Mutating a nanobody against PqqD

The target is coenzyme PQQ synthesis protein D (PqqD) from Humibacillus xanthopallidus.

Target sequence: MSDDVEWGPASALSLRPVVDRLDTQDGTVVLVASGAAHRVVRLSHLGVEVLAAVGEGTTFDALEVAMLERLGPPPDGDLSRAVREAVRGLVEAGLLCVT

Starting nanobody, numbered sequentially along the chain: QVQLVESGGGPVEAGGSLRLSCAASGRTFSILFMAWFRQAPGKEREFLSVLLPRSGRASIADSVKGRFTMSRDPAKITVYLQMNGLKPEDTAVYYCAALTNVDGEVADINDVMDDWGQGTQVTVSS

Predicted starting complex, target first:
């Protein structure tokens, strides 16, 4: 279970560097280096928008506001939960850092 | 659905150089990444380098950085591994691999390559 970290609204978010990125009709694929290991990450549309909204750095609450402005409310869900789950996935993939 | 053929291996003296080639055919338009690996007898397969064929960017494993470089032929889906300063410990079968599909959100490149070549033997004598 990779969701044992609790983040508050003031938690800081920043982008981690990538080796390369490929934009395709079916989504965005990134290559991430972590020491001797390399990972390939396929970004969902939400993932792409989260990375764009983080930019040079943001906080979790500012990210939620930015995501609402970019995408509108989710059709059936809690925006905060959707964004939190996306952030968790991106942190696990090595694309975001939360402090 | 991608066929990969390595060439350029063989015997070489320590300190020497070799250039390996990997030619791709079949559904090459679906290739997301191409990579080089090697496997010495009794050892686990070792990642060496990975390249995006469309952009030409590459990442090289720390163990061979400064000695090995990876490049591509922009006119076709062919990648190369230039190996300089070869040592007996570089003796292995060298494999080319291609990733054409990424299931899910995250995949470790060492575990997810879809297509593999048959390999080419590199033997470095002391």
């Amino acid at each position: 279970m990779s969701d044992d970290v609790e983040w508050g609204p003031a938690s800081a978010l920043s982008l981690r560097p990538v080796v390369d990125r490929l934009d395709t009709q079916d989504g965005t694929v990134v290559l991430v280096a972590s020491g001797a290991a390399h990972r390939v990450v396929r970004l969902s549309h939400l993932g792409v928008e989260v990375l764009a909204a983080v930019g040079e750095g943001t906080t979790f609450d500012a990210l939620e506001v930015a995501m609402l402005e970019r995408l509108g409310p989710p059709p059936d869900g809690d925006l905060s939960r959707a964004v939190r789950e996306a952030v968790r996935g991106l942190v696990e993939a090595g694309l975001l850092c939360v402090t | 659905q991608v066929q990969l053929v390595e060439s350029g291996g063989g015997p070489v003296e320590a300190g020497g150089s070799l250039r390996l080639s990997c030619a791709a055919s079949g559904r090459t338009f679906s290739i997301l990444f191409m990579a080089w690996f090697r496997q010495a007898p009794g050892k686990e397969r070792e990642f060496l380098s990975v390249l995006l064929p469309r952009s030409g960017r590459a990442s090289i494993a720390d163990s061979v950085k400064g000695r090995f470089t990876m490049s591509r032929d922009p006119a076709k889906i062919t990648v190369y591994l230039q190996m300089n300063g070869l040592k007996p410990e570089d003796t292995a079968v060298y494999y080319c691999a291609a990733l054409t599909n990424v299931d899910g959100e995250v995949a470790d490149i060492n575990d997810v390559m879809d297509d593999w070549g048959q390999g080419t033997q590199v033997t470095v004598s002391s």

All structures and binding outcomes here are computed predictions, not measurements.

The first mutant carries G104E and V106T in CDR3, and is predicted to bind about as well as the start. The start has no reliable placement on the target. In the mutant, E104 grazes target R42 and T106 rests against target R39, but these contacts bring no evident gain, so the start remains the incumbent.

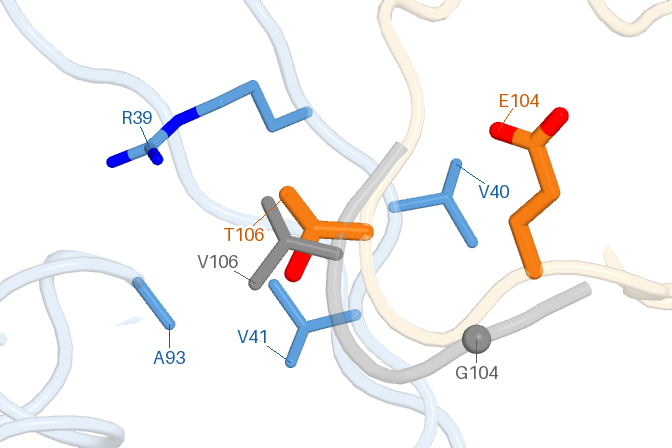
V106T and G104E near target R39, V40, V41 and A93, with old side chains in gray, new ones in orange and target residues in blue. Here and below, any dashes link polar atoms that lie close in one sampled model; the text follows the consensus of the predictions, so the two can differ.

The model says L32P in CDR1 with S59Q in CDR2 weakens the interface. Neither this mutant nor the incumbent docks convincingly, so contacts cannot explain the difference. Both mutations are dropped.

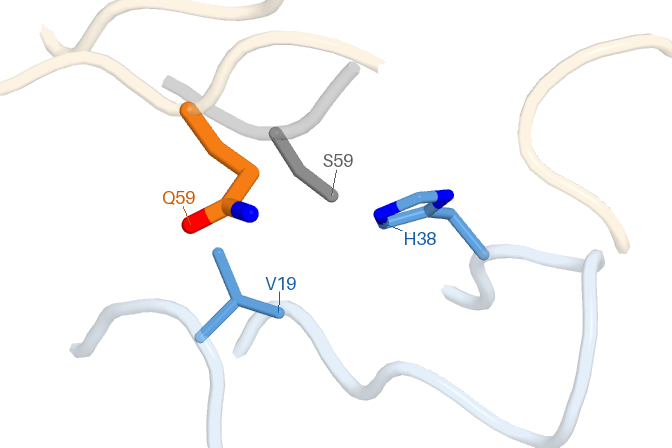
S59Q with target V19 and H38.

With V102Y and A107S in CDR3, the predicted interaction is greatly strengthened. Where there was no trustworthy pose, Y102 now lies against target V29, V40 and R42 and hydrogen bonds to the V40 backbone. S107 also pairs with target V40, backbone to backbone. Tyrosine plausibly suits these strands because it offers a broad ring for the valines along with a polar tip. The S107 bond does not use its side chain, though the two mutations' shares cannot be separated. This mutant becomes the incumbent.

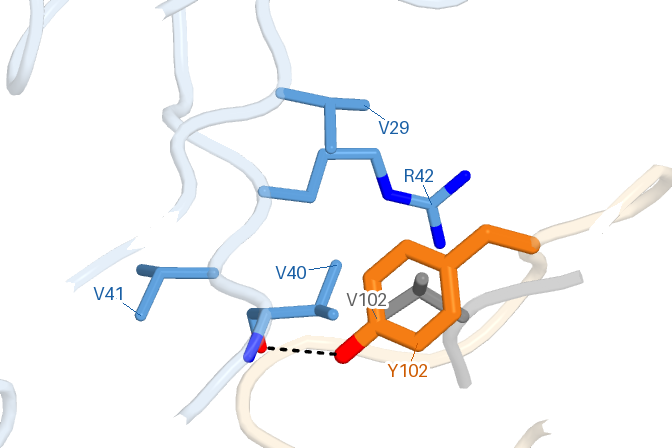
V102Y with target V29, V40, V41 and R42.

For F33H in CDR1 with D103E in CDR3, predicted binding is far worse. Binder F33 covers target V29 and L31, while D103 only brushes target R42, and the mutant loses its defined pose. A polar histidine may be a poor cover for that greasy patch, although the longer glutamate could also contribute. Neither is kept.

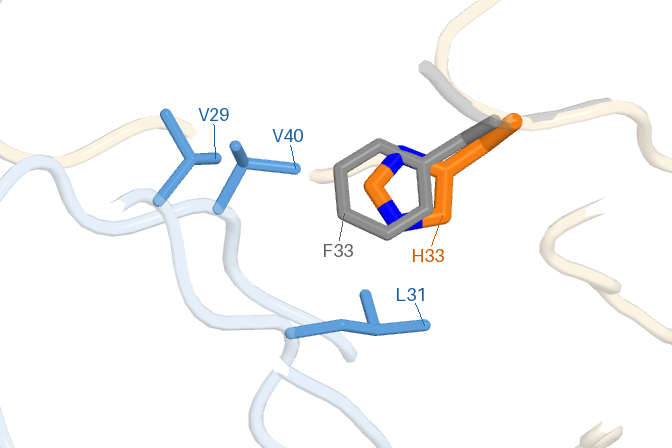
F33H with target V29, L31 and V40.

The model has S59N in CDR2 with V106W in CDR3 weakening the interface sharply. In the incumbent, S59 touches target V19 and hydrogen bonds to target H38, and V106 sits against target V41. The mutant cannot be placed with confidence. Both replacements are larger, tryptophan especially, so crowding is a reasonable guess. The incumbent stands.

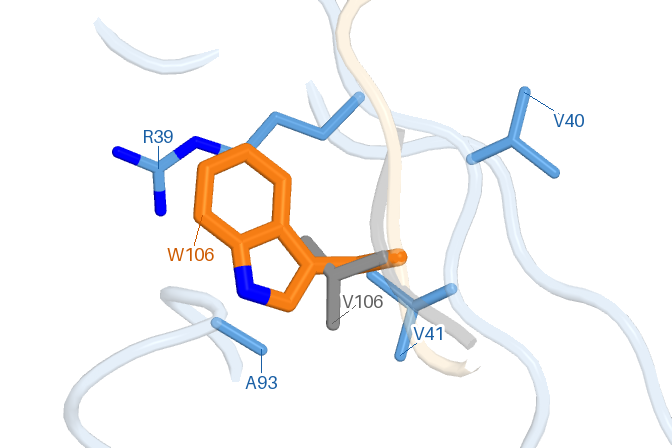
V106W with target R39, V40, V41 and A93.

With L32F in CDR1 and V50P in CDR2, the computed interaction is much weaker. Binder L32 meets target L22 and binder V50 meets target L31, but no dependable pose survives their replacement. Proline removes a backbone hydrogen bond donor and may distort the nanobody, while a rigid phenyl ring may not fit where leucine does. The pair is discarded.

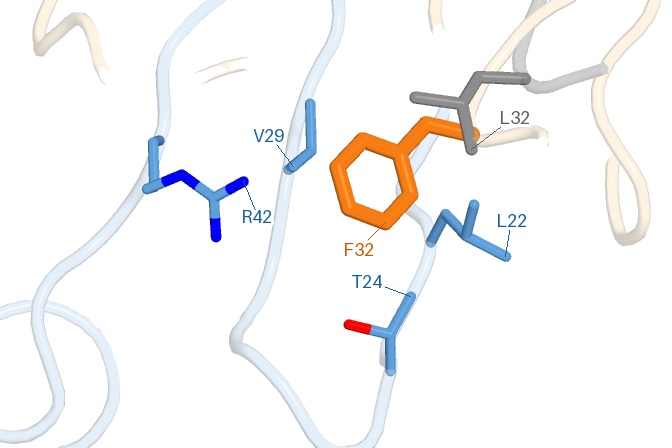
L32F with target L22, T24, V29 and R42.

The mutant with R57H in CDR2 and Y102I in CDR3 is predicted to bind worse. H57 stays against target D20, as arginine does, and adds a hydrogen bond to it. I102 retains tyrosine's contacts with target V29, V40 and R42 but loses the bond to the V40 backbone. That loss may matter, since isoleucine has no polar group on its side chain. The incumbent is unchanged.

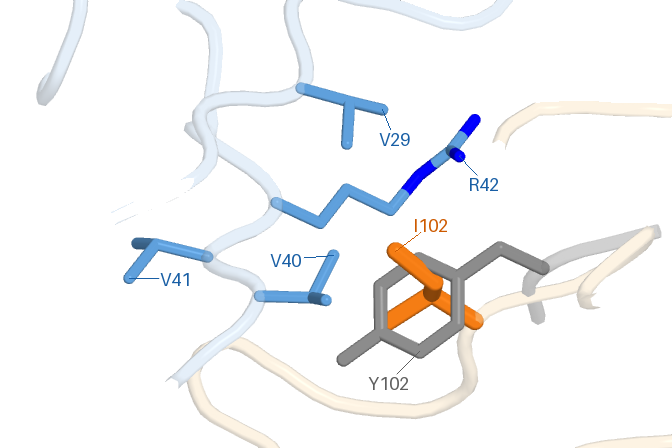
Y102I with target V29, V40, V41 and R42.

According to the model, R54P in CDR2 with Y102I weakens the interface. P54 gives up arginine's contact with target L22. I102 still reaches target V29 and V40, but lacks both the hydrogen bond and the contact with target R42, and binder V106 now touches target R39. Two setbacks sharing Y102I suggest that hydrophobic bulk alone cannot replace tyrosine, though neither isolates it. Both mutations are set aside.

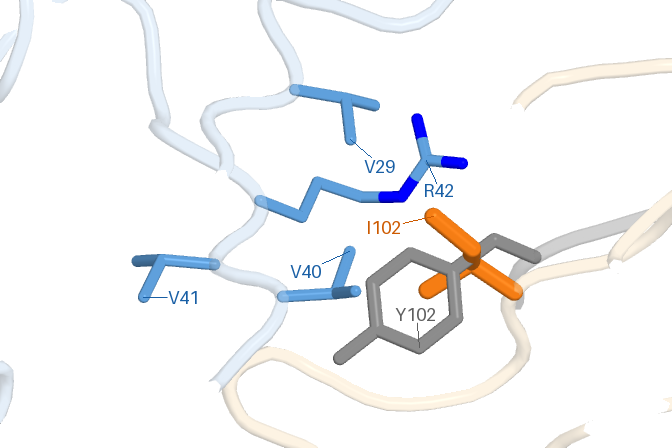
Y102I, in the mutant that also carries R54P, with target V29, V40, V41 and R42.

With R57K in CDR2 and I109L in CDR3, the modelled interaction is weakened. K57 keeps arginine's contact with target D20 and forms a salt bridge to it. L109 preserves isoleucine's side-chain contact and backbone pairing with target H38, and also reaches target L31. Binder R54 leaves target L22, but otherwise the contacts do little to explain the decline. Extra contacts need not mean a better design, and the incumbent stays.

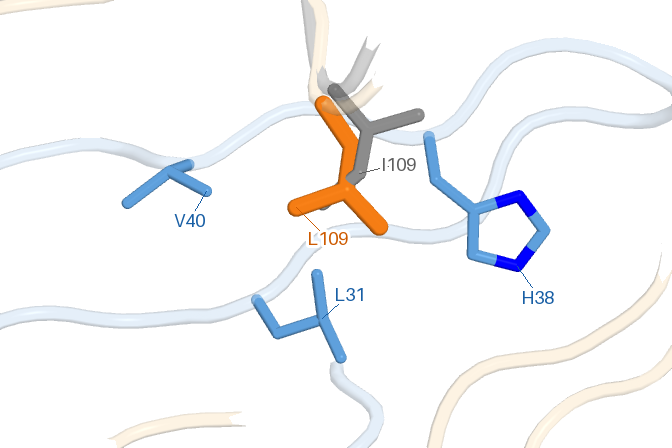
I109L with target L31, H38 and V40.

For L32Y in CDR1 with S59R in CDR2, the interface is expected to bind far worse. The mutant has no credible pose to replace the one in which binder L32 meets target L22 and binder S59 meets target V19 and H38. Glutamine, asparagine and now arginine at binder position 59 have all appeared in poorer mutants, which hints at limited room, though each came with another mutation. Neither change is retained.

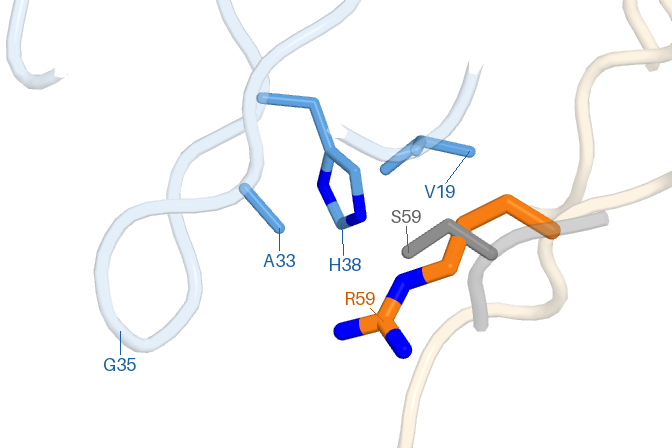
S59R with target V19, A33, G35 and H38.

The model says L32R in CDR1 with S55V in CDR2 weakens the interface severely, and the pose becomes uncertain. Arginine puts a charge where leucine meets the nonpolar target L22, and valine lacks the hydroxyl that lets S55 hydrogen bond to target D20. Either could be costly. With proline, phenylalanine and tyrosine also faring badly in their pairs, binder position 32 seems to prefer leucine's size and shape. The incumbent holds.

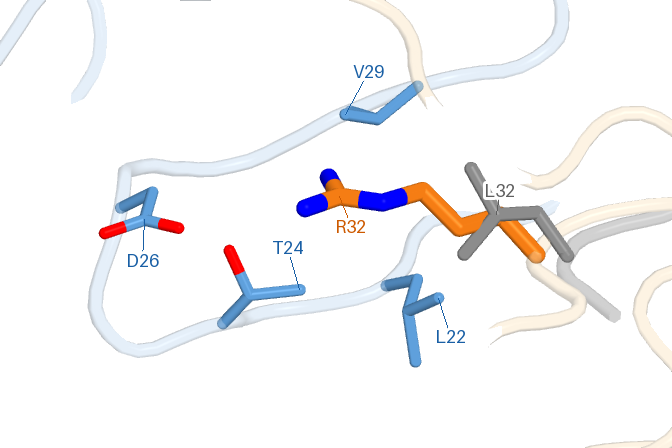
L32R with target L22, T24, D26 and V29.

With F33M in CDR1 and D114N in CDR3, the predicted interaction is strengthened. Phenylalanine touches target V29 and L31, whereas M33 touches target L31 and V40. Unlike the histidine tried earlier, methionine keeps this position nonpolar, and its flexible chain may settle more easily among the branched side chains. Binder position 114 has no lasting contact before or after, but removing its charge could help indirectly. Both mutations enter the new incumbent.

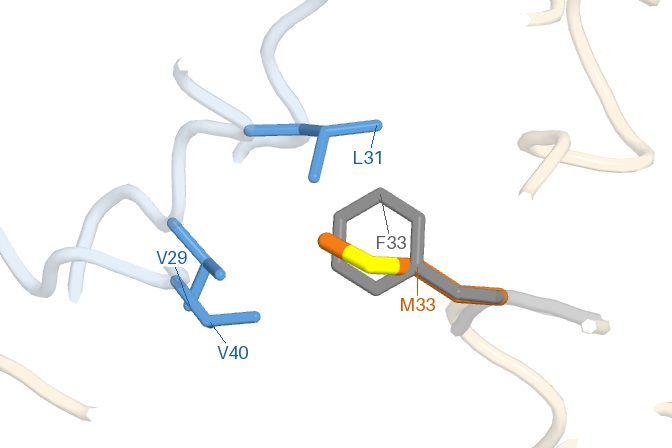
F33M with target V29, L31 and V40.

For G104D and S107N in CDR3, computed binding is far worse. The G104 backbone hydrogen bonds to target R42, but D104 merely skims that residue despite its opposite charge. N107 keeps serine's backbone pairing with target V40, and binder V106 gains a contact with target R39. Glycine may allow a loop shape that this pose needs, which would not have mattered for G104E in the undocked start. Neither mutation is carried forward.

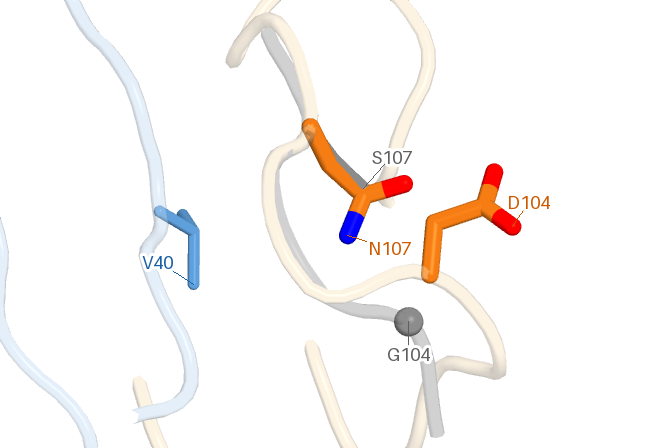
S107N and G104D with target V40.

The model finds that R57Y with S59G, both in CDR2, greatly weakens the interface. Y57 leaves target D20 for target V19, while G59 loses serine's contact with V19 and its hydrogen bond to target H38. Binder M33 and L99 also come away from target V40, which binder V112 now touches. Smallness alone appears insufficient at position 59, and losing the positive charge beside target D20 may add to the damage. The incumbent remains.

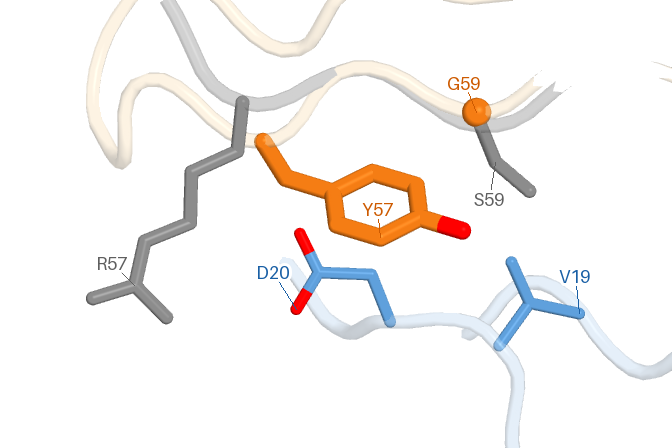
R57Y and S59G with target V19 and D20, the old binder laid onto the new pose.

With R57K in CDR2 and L99F in CDR3, the predicted interaction is much weakened. K57 still touches target D20, and F99, like leucine, touches target V40. Elsewhere, however, binder Y102 loses its hydrogen bond to the target V40 backbone and binder G104 loses its bond to target R42, while binder V106 picks up target R39. The larger ring may push CDR3 out of position, although lysine cannot be cleared of blame. Both are dropped.

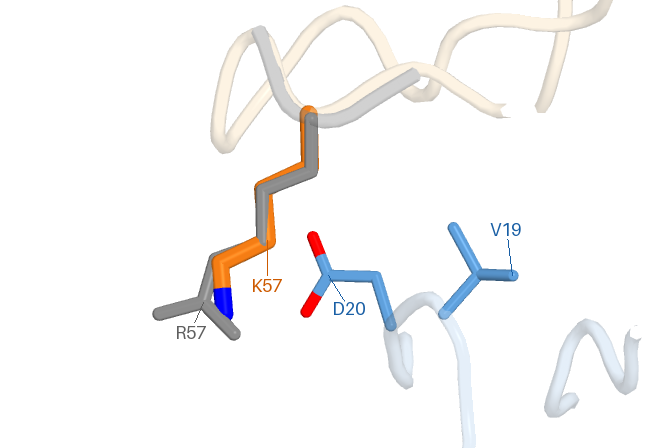
R57K with target V19 and D20.

For L52V in CDR2 with M113W in CDR3, the interface is predicted to bind better. Leucine touches target D20, R21 and L31, whereas the shorter V52 touches target D20 and L22. Binder R57 gains a salt bridge to D20, and binder V112 replaces L99 against target V40. Binder R54 leaves target L22, and the Y102 backbone loses a hydrogen bond to target R42. Valine may let CDR2 seat more favorably, and position 113 could act indirectly, since neither methionine nor tryptophan holds a contact there. This mutant becomes the incumbent.

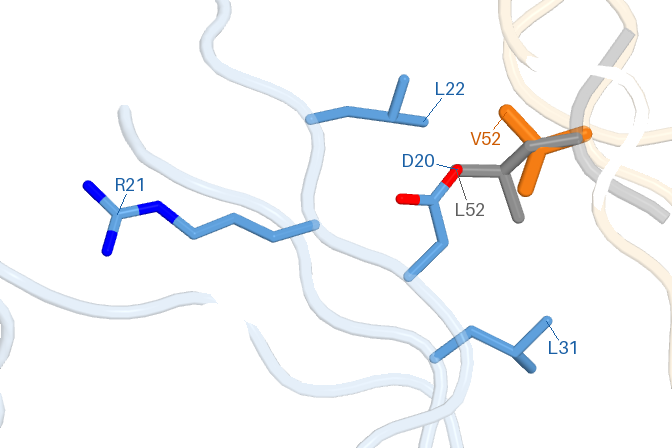
L52V with target D20, R21, L22 and L31.

The model says L99D with G104S, both in CDR3, weakens the interface drastically and leaves no clear pose. Binder L99 has only a glancing contact with target V40, but aspartate brings a charge close to that nonpolar patch. Serine replaces the glycine whose backbone bonds to target R42 and may restrict the loop. Either could be responsible, and neither is kept.

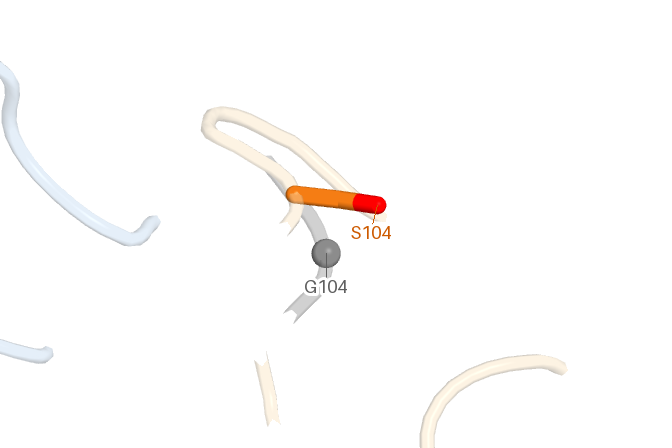
G104S, with no target residue close enough to be drawn.

The best design carries F33M, L52V, V102Y, A107S, M113W and D114N. It is predicted to bind far better than the start, with moderate confidence in the modelled interface.

Best design: QVQLVESGGGPVEAGGSLRLSCAASGRTFSILMMAWFRQAPGKEREFLSVLVPRSGRASIADSVKGRFTMSRDPAKITVYLQMNGLKPEDTAVYYCAALTNYDGEVSDINDVWNDWGQGTQVTVSS

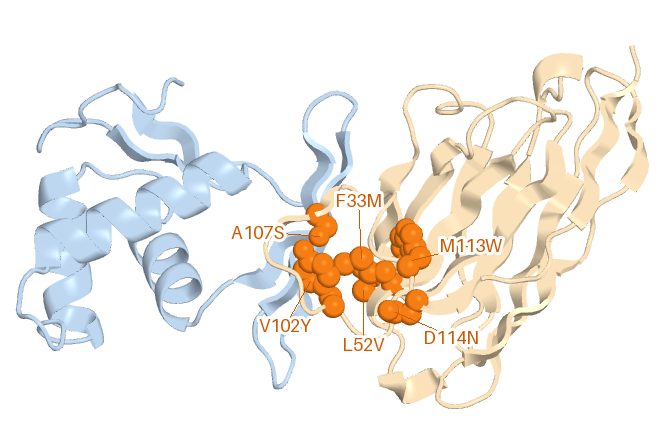
The whole final complex, with the target in pale blue, the binder in pale orange and side chains that differ from the start as orange spheres.

The predictions favor a binder whose CDR3 runs along the target strand from H38 to R42, with backbone hydrogen bonds from I109 to target H38, S107 to target V40, and G104 and E105 to target R42. They favor glycine at binder position 104, a compact valine at 106, and tyrosine at 102, which covers target V29, V40, V41 and R42 while bonding to the V40 backbone. Target L22, L31 and V40 suit moderately sized nonpolar side chains, supplied by binder M33, V50, V52 and V112, with binder L32 nearby at target T24. Target D20 suits the hydroxyl of binder S55 and the positive charge of R57, and target H38 suits the small, polar S59 and the framework ring of F47.

The predictions argue against aromatic or charged replacements at binder positions 32 and 99, histidine at 33, larger residues or glycine at 59, tryptophan at 106, prolines in CDR1 and CDR2, and changes that disturb the CDR3 hydrogen bonds. Because every mutant changes two residues, each of these preferences is an inference.